Designing a minibinder against a Peptidase M15A C-terminal domain-containing protein

Target sequence: MERKDIIKELSQYFSIVELVGPKEYGRDKDLCWRYLRTELLHTILVLRKDILKTPMTINTWKSGGRFDERGFRNNISDIVKSKTVSGSLYISPHMLGAAIDFDAKGMTAEEARNKIIQSQDLLPCPIRLESGTNWVHIDVYDSLGSIKKVTMF

Starting binder: GIIKKIIKALKKLIKIAPKGTKIRKILKALLKAFEDMDEDEEDDEEALSDMIELAKYVLKKAGKIIEKKYPGKSKKAKKFLDFLKNILGV

Folding the sequences together gives this model.
Amino acid sequence: MERKDIIKELSQYFSIVELVGPKEYGRDKDLCWRYLRTELLHTILVLRKDILKTPMTINTWKSGGRFDERGFRNNISDIVKSKTVSGSLYISPHMLGAAIDFDAKGMTAEEARNKIIQSQDLLPCPIRLESGTNWVHIDVYDSLGSIKKVTMF
Amino acid sequence: GIIKKIIKALKKLIKIAPKGTKIRKILKALLKAFEDMDEDEEDDEEALSDMIELAKYVLKKAGKIIEKKYPGKSKKAKKFLDFLKNILGV
Repeated sequence: MERKDIIKELSQYFSIVELVGPKEYGRDKDLCWRYLRTELLHTILVLRKDILKTPMTINTWKSGGRFDERGFRNNISDIVKSKTVSGSLYISPHMLGAAIDFDAKGMTAEEARNKIIQSQDLLPCPIRLESGTNWVHIDVYDSLGSIKKVTMF
Repeated sequence: GIIKKIIKALKKLIKIAPKGTKIRKILKALLKAFEDMDEDEEDDEEALSDMIELAKYVLKKAGKIIEKKYPGKSKKAKKFLDFLKNILGV
């Protein structure tokens, strides 16, 4: 599936404001799709349409909710402020447009994770799946290096 | 454009970065991000200023880490940092 086709289908389920924050949308509007990896967008589409088959709550800030960091996350000023602290480098998958956090309607985070694991052959690429949280975190950060469809961490 | 220059710099630094390192993995992930952006036929590069700033920061910091922590790569990393200054102004 080409990137344009993925975004077209995904737009039937999500508005871009659910995948980015208010700062990014206020500046870039619909260009904000460019912040998000093709593999992530394809994974979200398969999760929503073929695996979970229920609404997924990502960001909610546009409708008055509290969530504004569950998709693309701009932390560059925080990273620059911390540069005196380390000789190492860490970049969140959210900053790479490679991650989302979400709640799936009608199921707990554990139930959603189990459903993803059970249906992992449907995933378009390998993903990482965070265990033990009250939300579901997924990312495509290390998709090229994995032989499994789902890697827990 | 700036996106293509960043892609070129990322590819060069990945070749220098030692296999199996977290730095190389981060650089590859960032490259995929910019390759996806380049495919959208961008003609308004200012609209992506946060990602461009992030890439410049990561390229410079990763280059310096490789220069200092990996003696067998130090000369190549220093040459890369000069290249980076010339092409991206950092």

All structures and outcomes described here are computational predictions, judged at the binding interface rather than measured.

1. The binder substitutions K32R, A33G, F34A and I65E are together predicted to be damaging. R32 keeps the salt bridge to target E39 but brings its positive charge near target R37. G33 gives up most of alanine's contact with that arginine, and binder D36 loses its salt bridge to it. Disturbance around target R37 may explain the loss, so the starting design remains the current lead.

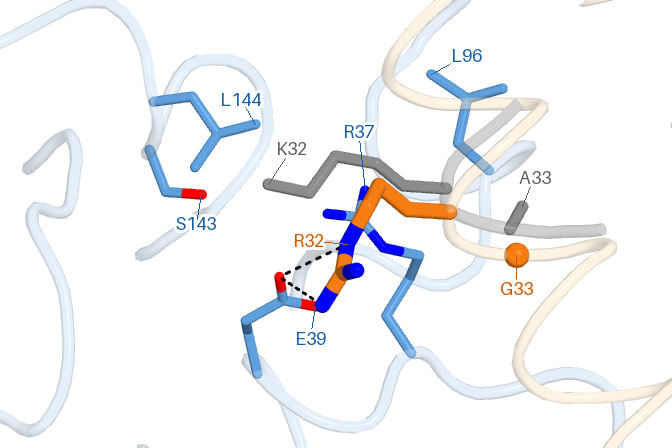
K32R and A33G near target R37, E39 and L144, with old side chains gray, new ones orange and target residues blue. Only one of the repeated predictions is pictured each time, with dashes for its possible hydrogen bonds; the text follows the consensus of the predictions, so the two can differ.

2. I26L, M37R, S49E and D50E are predicted to be tolerated, leaving the current lead in place. In helix 3, E50 preserves aspartate's salt bridge to target R27 and hydrogen bond to target N74, while E49 also pairs with R27. L26 retains isoleucine's hydrophobic partners. Any gain may be offset by binder R37, which replaces methionine's contacts with target R34 with likely charge repulsion.

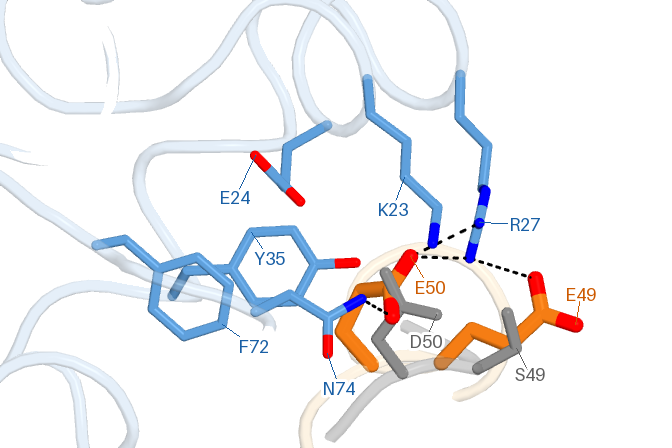
D50E and S49E with target E24, R27, Y35 and N74.

3. Combining A33P, E42A, L48M and D50K is predicted to be damaging. K50 turns an attraction to target R27 into a meeting of positive charges, and A42 drops a salt bridge to target R34. P33 and M48 keep their partners, although proline may strain helix 2. The set is discarded.

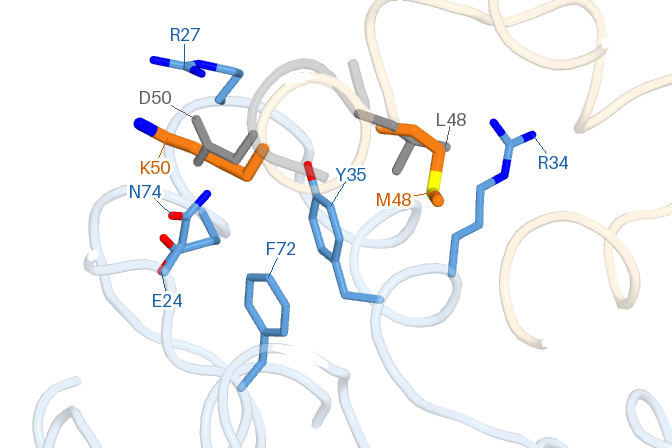
D50K and L48M with target R27, R34, Y35 and N74.

4. A29N, D40Q, A47K and K61Q are predicted to be advantageous, and this design becomes the current lead. In helix 2, N29 still rests against target Y141 and adds a hydrogen bond to target R37, which alanine's methyl group cannot make. In the following loop, K47 trades a backbone hydrogen bond with target Y35 for one to the backbone of target R27, and touches target L31. Q40 loses a salt bridge to target R3, but binder E39 gains one. The new contacts plausibly help, though no substitution can be credited alone.

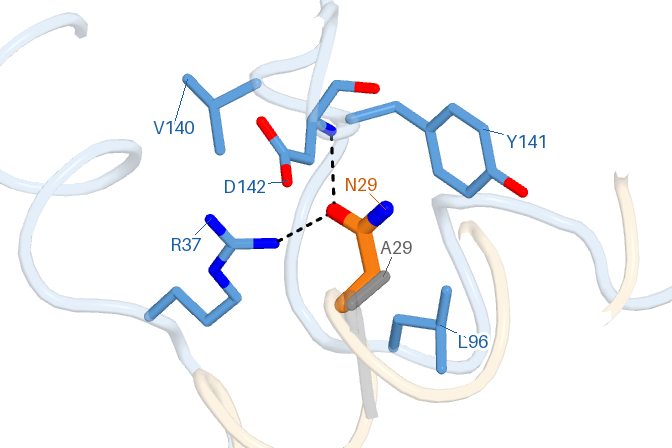
A29N with target R37, L96 and Y141.

5. The prediction for D36S, D44S, Y57L and V58L is damaging, so none is kept. Y57 in helix 3 lies across target I76, I79 and V80, a hydrophobic patch with which leucine makes no steady contact. Since S36 preserves the hydrogen bonds to target T38, the missing ring seems the likelier cause.

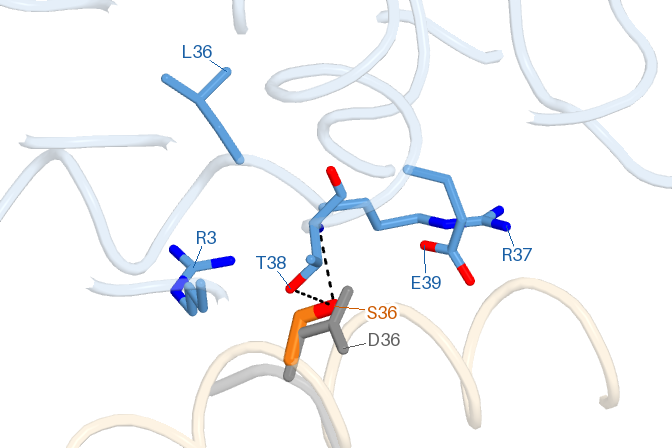
D36S with target R3, R37 and T38.

6. I3M, K25H, N29L and Y57R are predicted to be severely damaging and are set aside. L29 cannot hydrogen bond to target R37, and H25 only grazes target Y141 and D142, where lysine fitted closely. R57 puts a charge beside the hydrophobic patch and holds on to target I76 alone. Weakening both helices at once may account for the size of the drop.

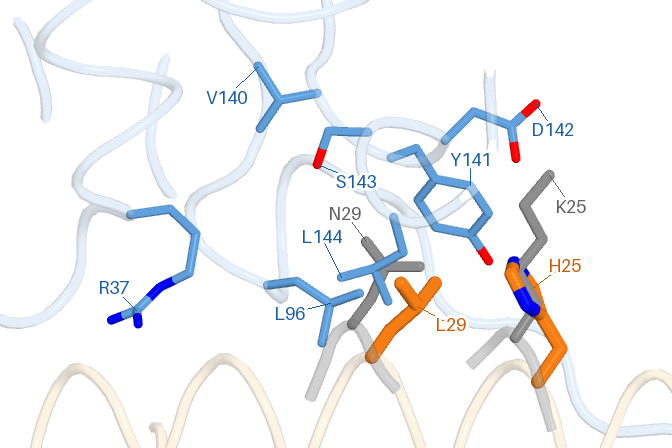
N29L and K25H with target R37, Y141 and D142.

7. A33I, D36E, D50M and Y57G give a design in which the combined change is predicted to be damaging. M50 stays near target R27 and N74 but forms neither aspartate's salt bridge nor its hydrogen bond. G57 has no side chain to cover the hydrophobic patch. I33 and E36 add contacts, apparently too little to compensate, and the current lead stands.

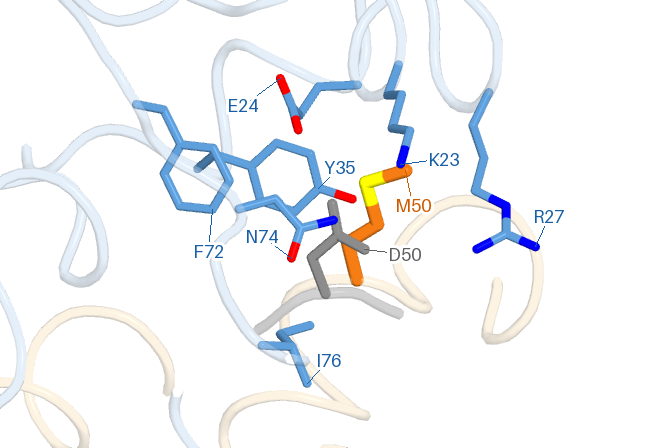
D50M with target K23, E24, R27 and N74.

8. D36F, Q40N, K47R and D50I are predicted to be damaging as a group and are dropped. F36 lies among target arginines but loses the hydrogen bonds to target T38. I50 touches target Y35 and N74 without the polar links to R27 and N74, and N40 falls short of target R34. Nonpolar contact appears to be a poor exchange for these aspartates' directional bonds.

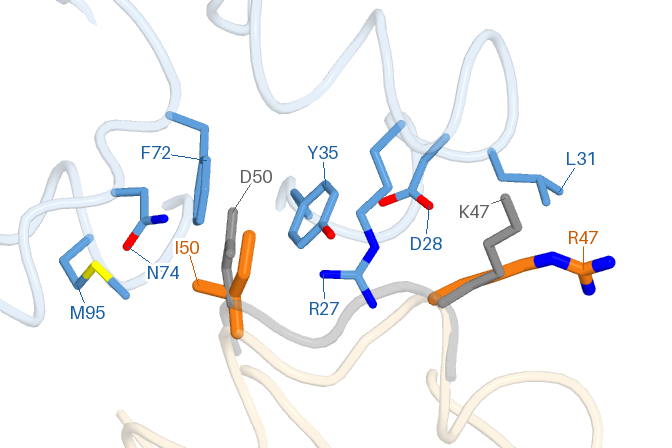
D50I and K47R with target R27, L31, Y35 and N74.

9. The set I26L, Q40D, E42D and Y57F is predicted to be advantageous and becomes the current lead. L26 extends from target L89 to I91 and L96, and its backbone hydrogen bonds to target Y141. F57 covers the same patch as tyrosine, suggesting that the hydroxyl is dispensable. Neither D40 nor D42 makes steady contact. L26 is a plausible contributor, but it brought no net gain among the substitutions of trial 2.

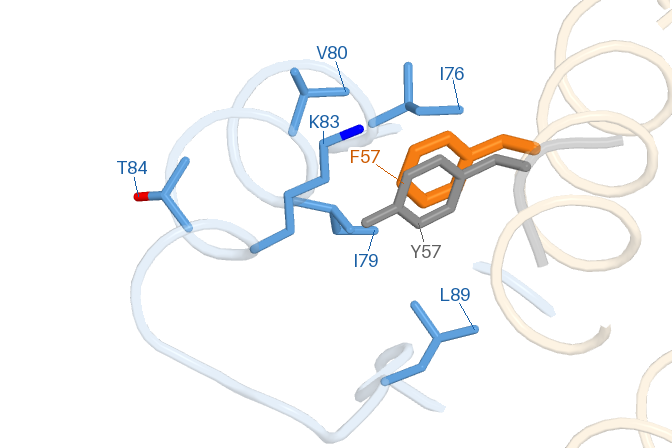
Y57F with target I76, I79 and V80.

10. E39D, L48V, Q61D and A62F are predicted to do severe damage. In the binder loop, L48 nestles against target L31, R34 and Y35, with a backbone hydrogen bond to target D28. The shorter valine keeps only R34. Binder L30 and F57 also lose hydrophobic contacts. New salt bridges from D39 to target R34 and from D61 to target K83 do not rescue the design, which is discarded.

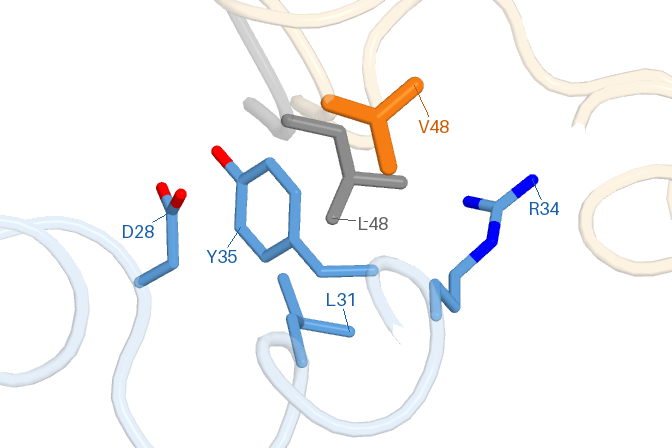
L48V with target D28, L31, R34 and Y35.

11. With K32L, A33W, E39Y and S49T, the predicted effect is damaging and the current lead is retained. W33 reaches beyond alanine's partner, target R37, to target F72 and L96. However, binder L30 loses L96, and binder L26 and M37 lose backbone hydrogen bonds, as though the bulky ring displaces helix 2. T49 also loses serine's hydrogen bond to target R27.

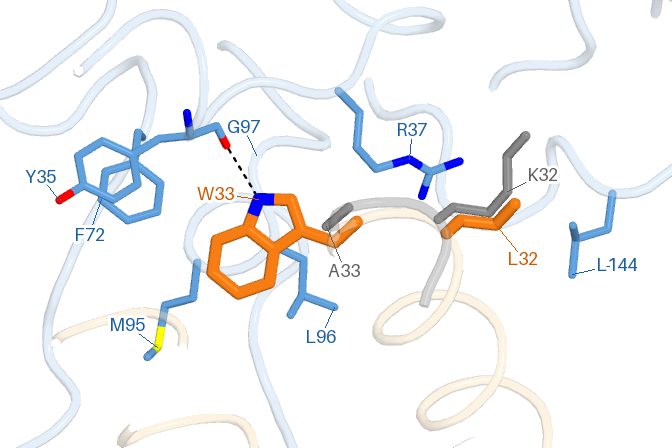
A33W and K32L with target R37, F72, L96 and L144.

12. K25A, L30R, K47M and F57V are predicted to be severely damaging, and none carries forward. A25 gives up the salt bridge to target D142 and the contact with target Y141. R30 sets a charged side chain against nonpolar target L96, probably at a cost in lost hydration. V57 reaches only target V80 within the patch that phenylalanine spans.

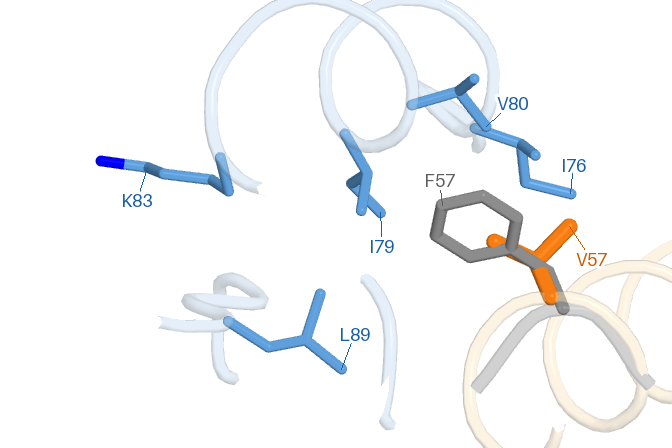
F57V with target I76, I79 and V80.

13. L30I, E39D, E46D and L48F are predicted to be tolerated, so the current lead is unchanged. I30 keeps a hydrophobic side chain against target L96, and F48 preserves contact with target L31, R34 and Y35, though not the backbone hydrogen bond to target D28. D39 forms a salt bridge to target R34, while position 46 stays peripheral. Keeping the hydrophobic contacts may be what holds the result level.

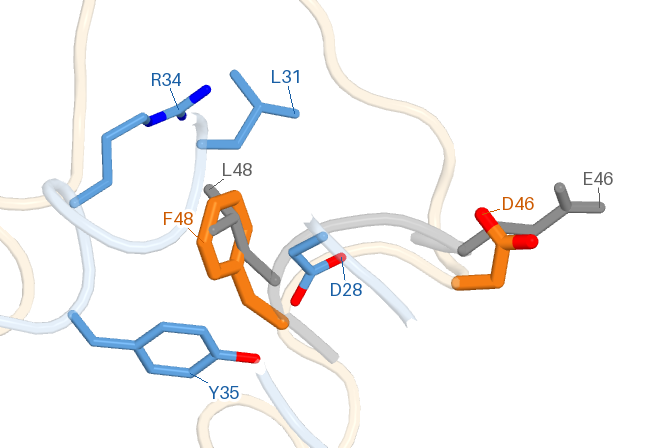
L48F and E46D with target D28, L31, R34 and Y35.

14. For L26R, L48I, M51L and A62E, the prediction is severely damaging. R26 loses target I91 and L96 and the backbone bond to target Y141. I48 merely brushes target Y35; like valine, it branches close to the backbone, a shape that may suit this site poorly. L51 keeps methionine's partners and adds target M95, making it a less likely culprit. The set is rejected.

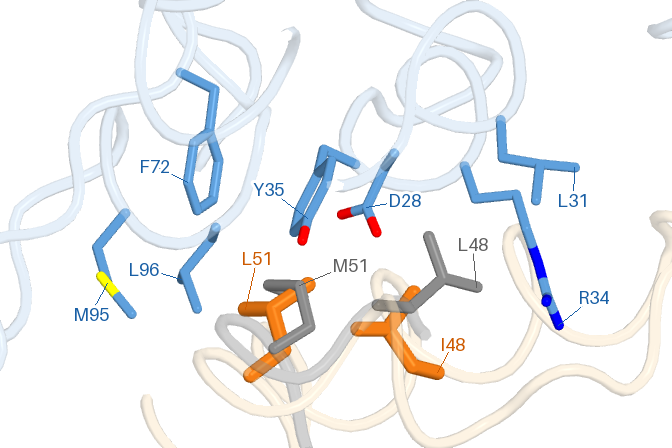
M51L and L48I with target L31, Y35, F72 and M95.

15. D36N, K47L, D50G and A62L are predicted to be damaging and are not adopted. G50 forfeits the salt bridge to target R27, the hydrogen bond to target N74 and most nearby packing. N36 still hydrogen bonds to target T38, but no longer to its backbone. L47 keeps target L31 and L62 settles against target L89, so the polar losses are the likelier explanation.

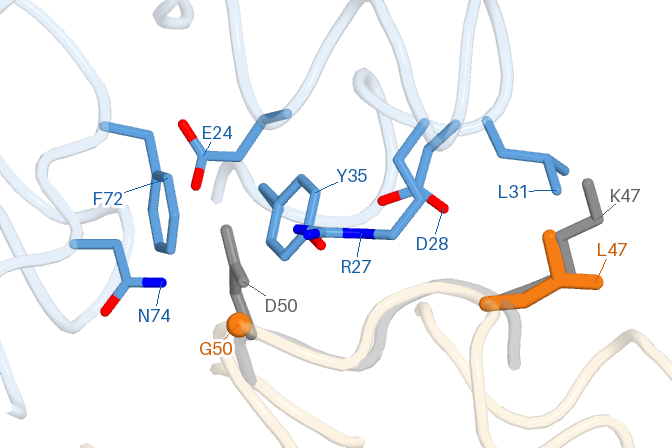
D50G and K47L with target R27, L31, Y35 and N74.

The best design overall comes from trial 9. It differs from the start by I26L, A29N, E42D, A47K, Y57F and K61Q, with position 40 back to aspartate. It is predicted to be far better than the start, and its interface is modelled with confidence.

Final binder: GIIKKIIKALKKLIKIAPKGTKIRKLLKNLLKAFEDMDEDEDDDEEKLSDMIELAKFVLKQAGKIIEKKYPGKSKKAKKFLDFLKNILGV

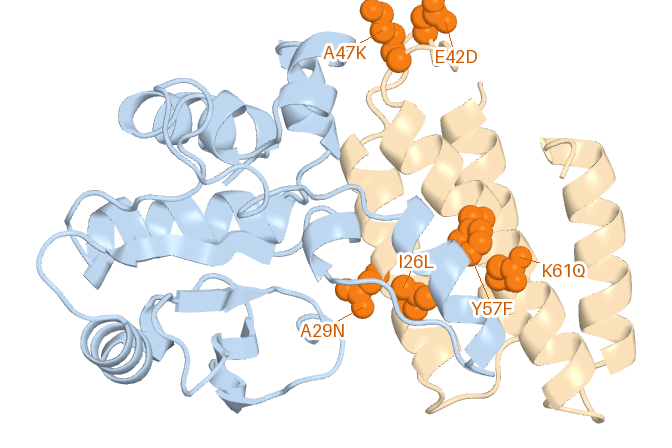
The final complex, with the target pale blue, the binder pale orange and side chains that differ from the start as orange spheres.

Because substitutions were always made in groups, preferences at single positions are inferences. On the hydrophobic side, the predictions favor an aromatic ring at binder position 57 over target I76, I79 and V80, and leucine or phenylalanine at 48 against target L31, R34 and Y35. They favor leucine or isoleucine at 26 and 30, facing target L89, I91 and L96. Binder M51, L54 and V58 complete this surface, although they were little varied or not at all.

Among polar contacts, the predictions favor an acidic residue at binder position 50 for target R27 and N74, and aspartate at 36 for target T38. They also favor lysine at 25 for target D142 and asparagine at 29 for target R37 and Y141. Alanine suits position 33, where every replacement belonged to a set predicted to be damaging.

The predictions argue against arginine at 26, 30 or 57, a nonaromatic residue at 57, valine or isoleucine at 48, and removing or reversing the charge at 50. Extra salt bridges elsewhere do not appear to repay the loss of these contacts.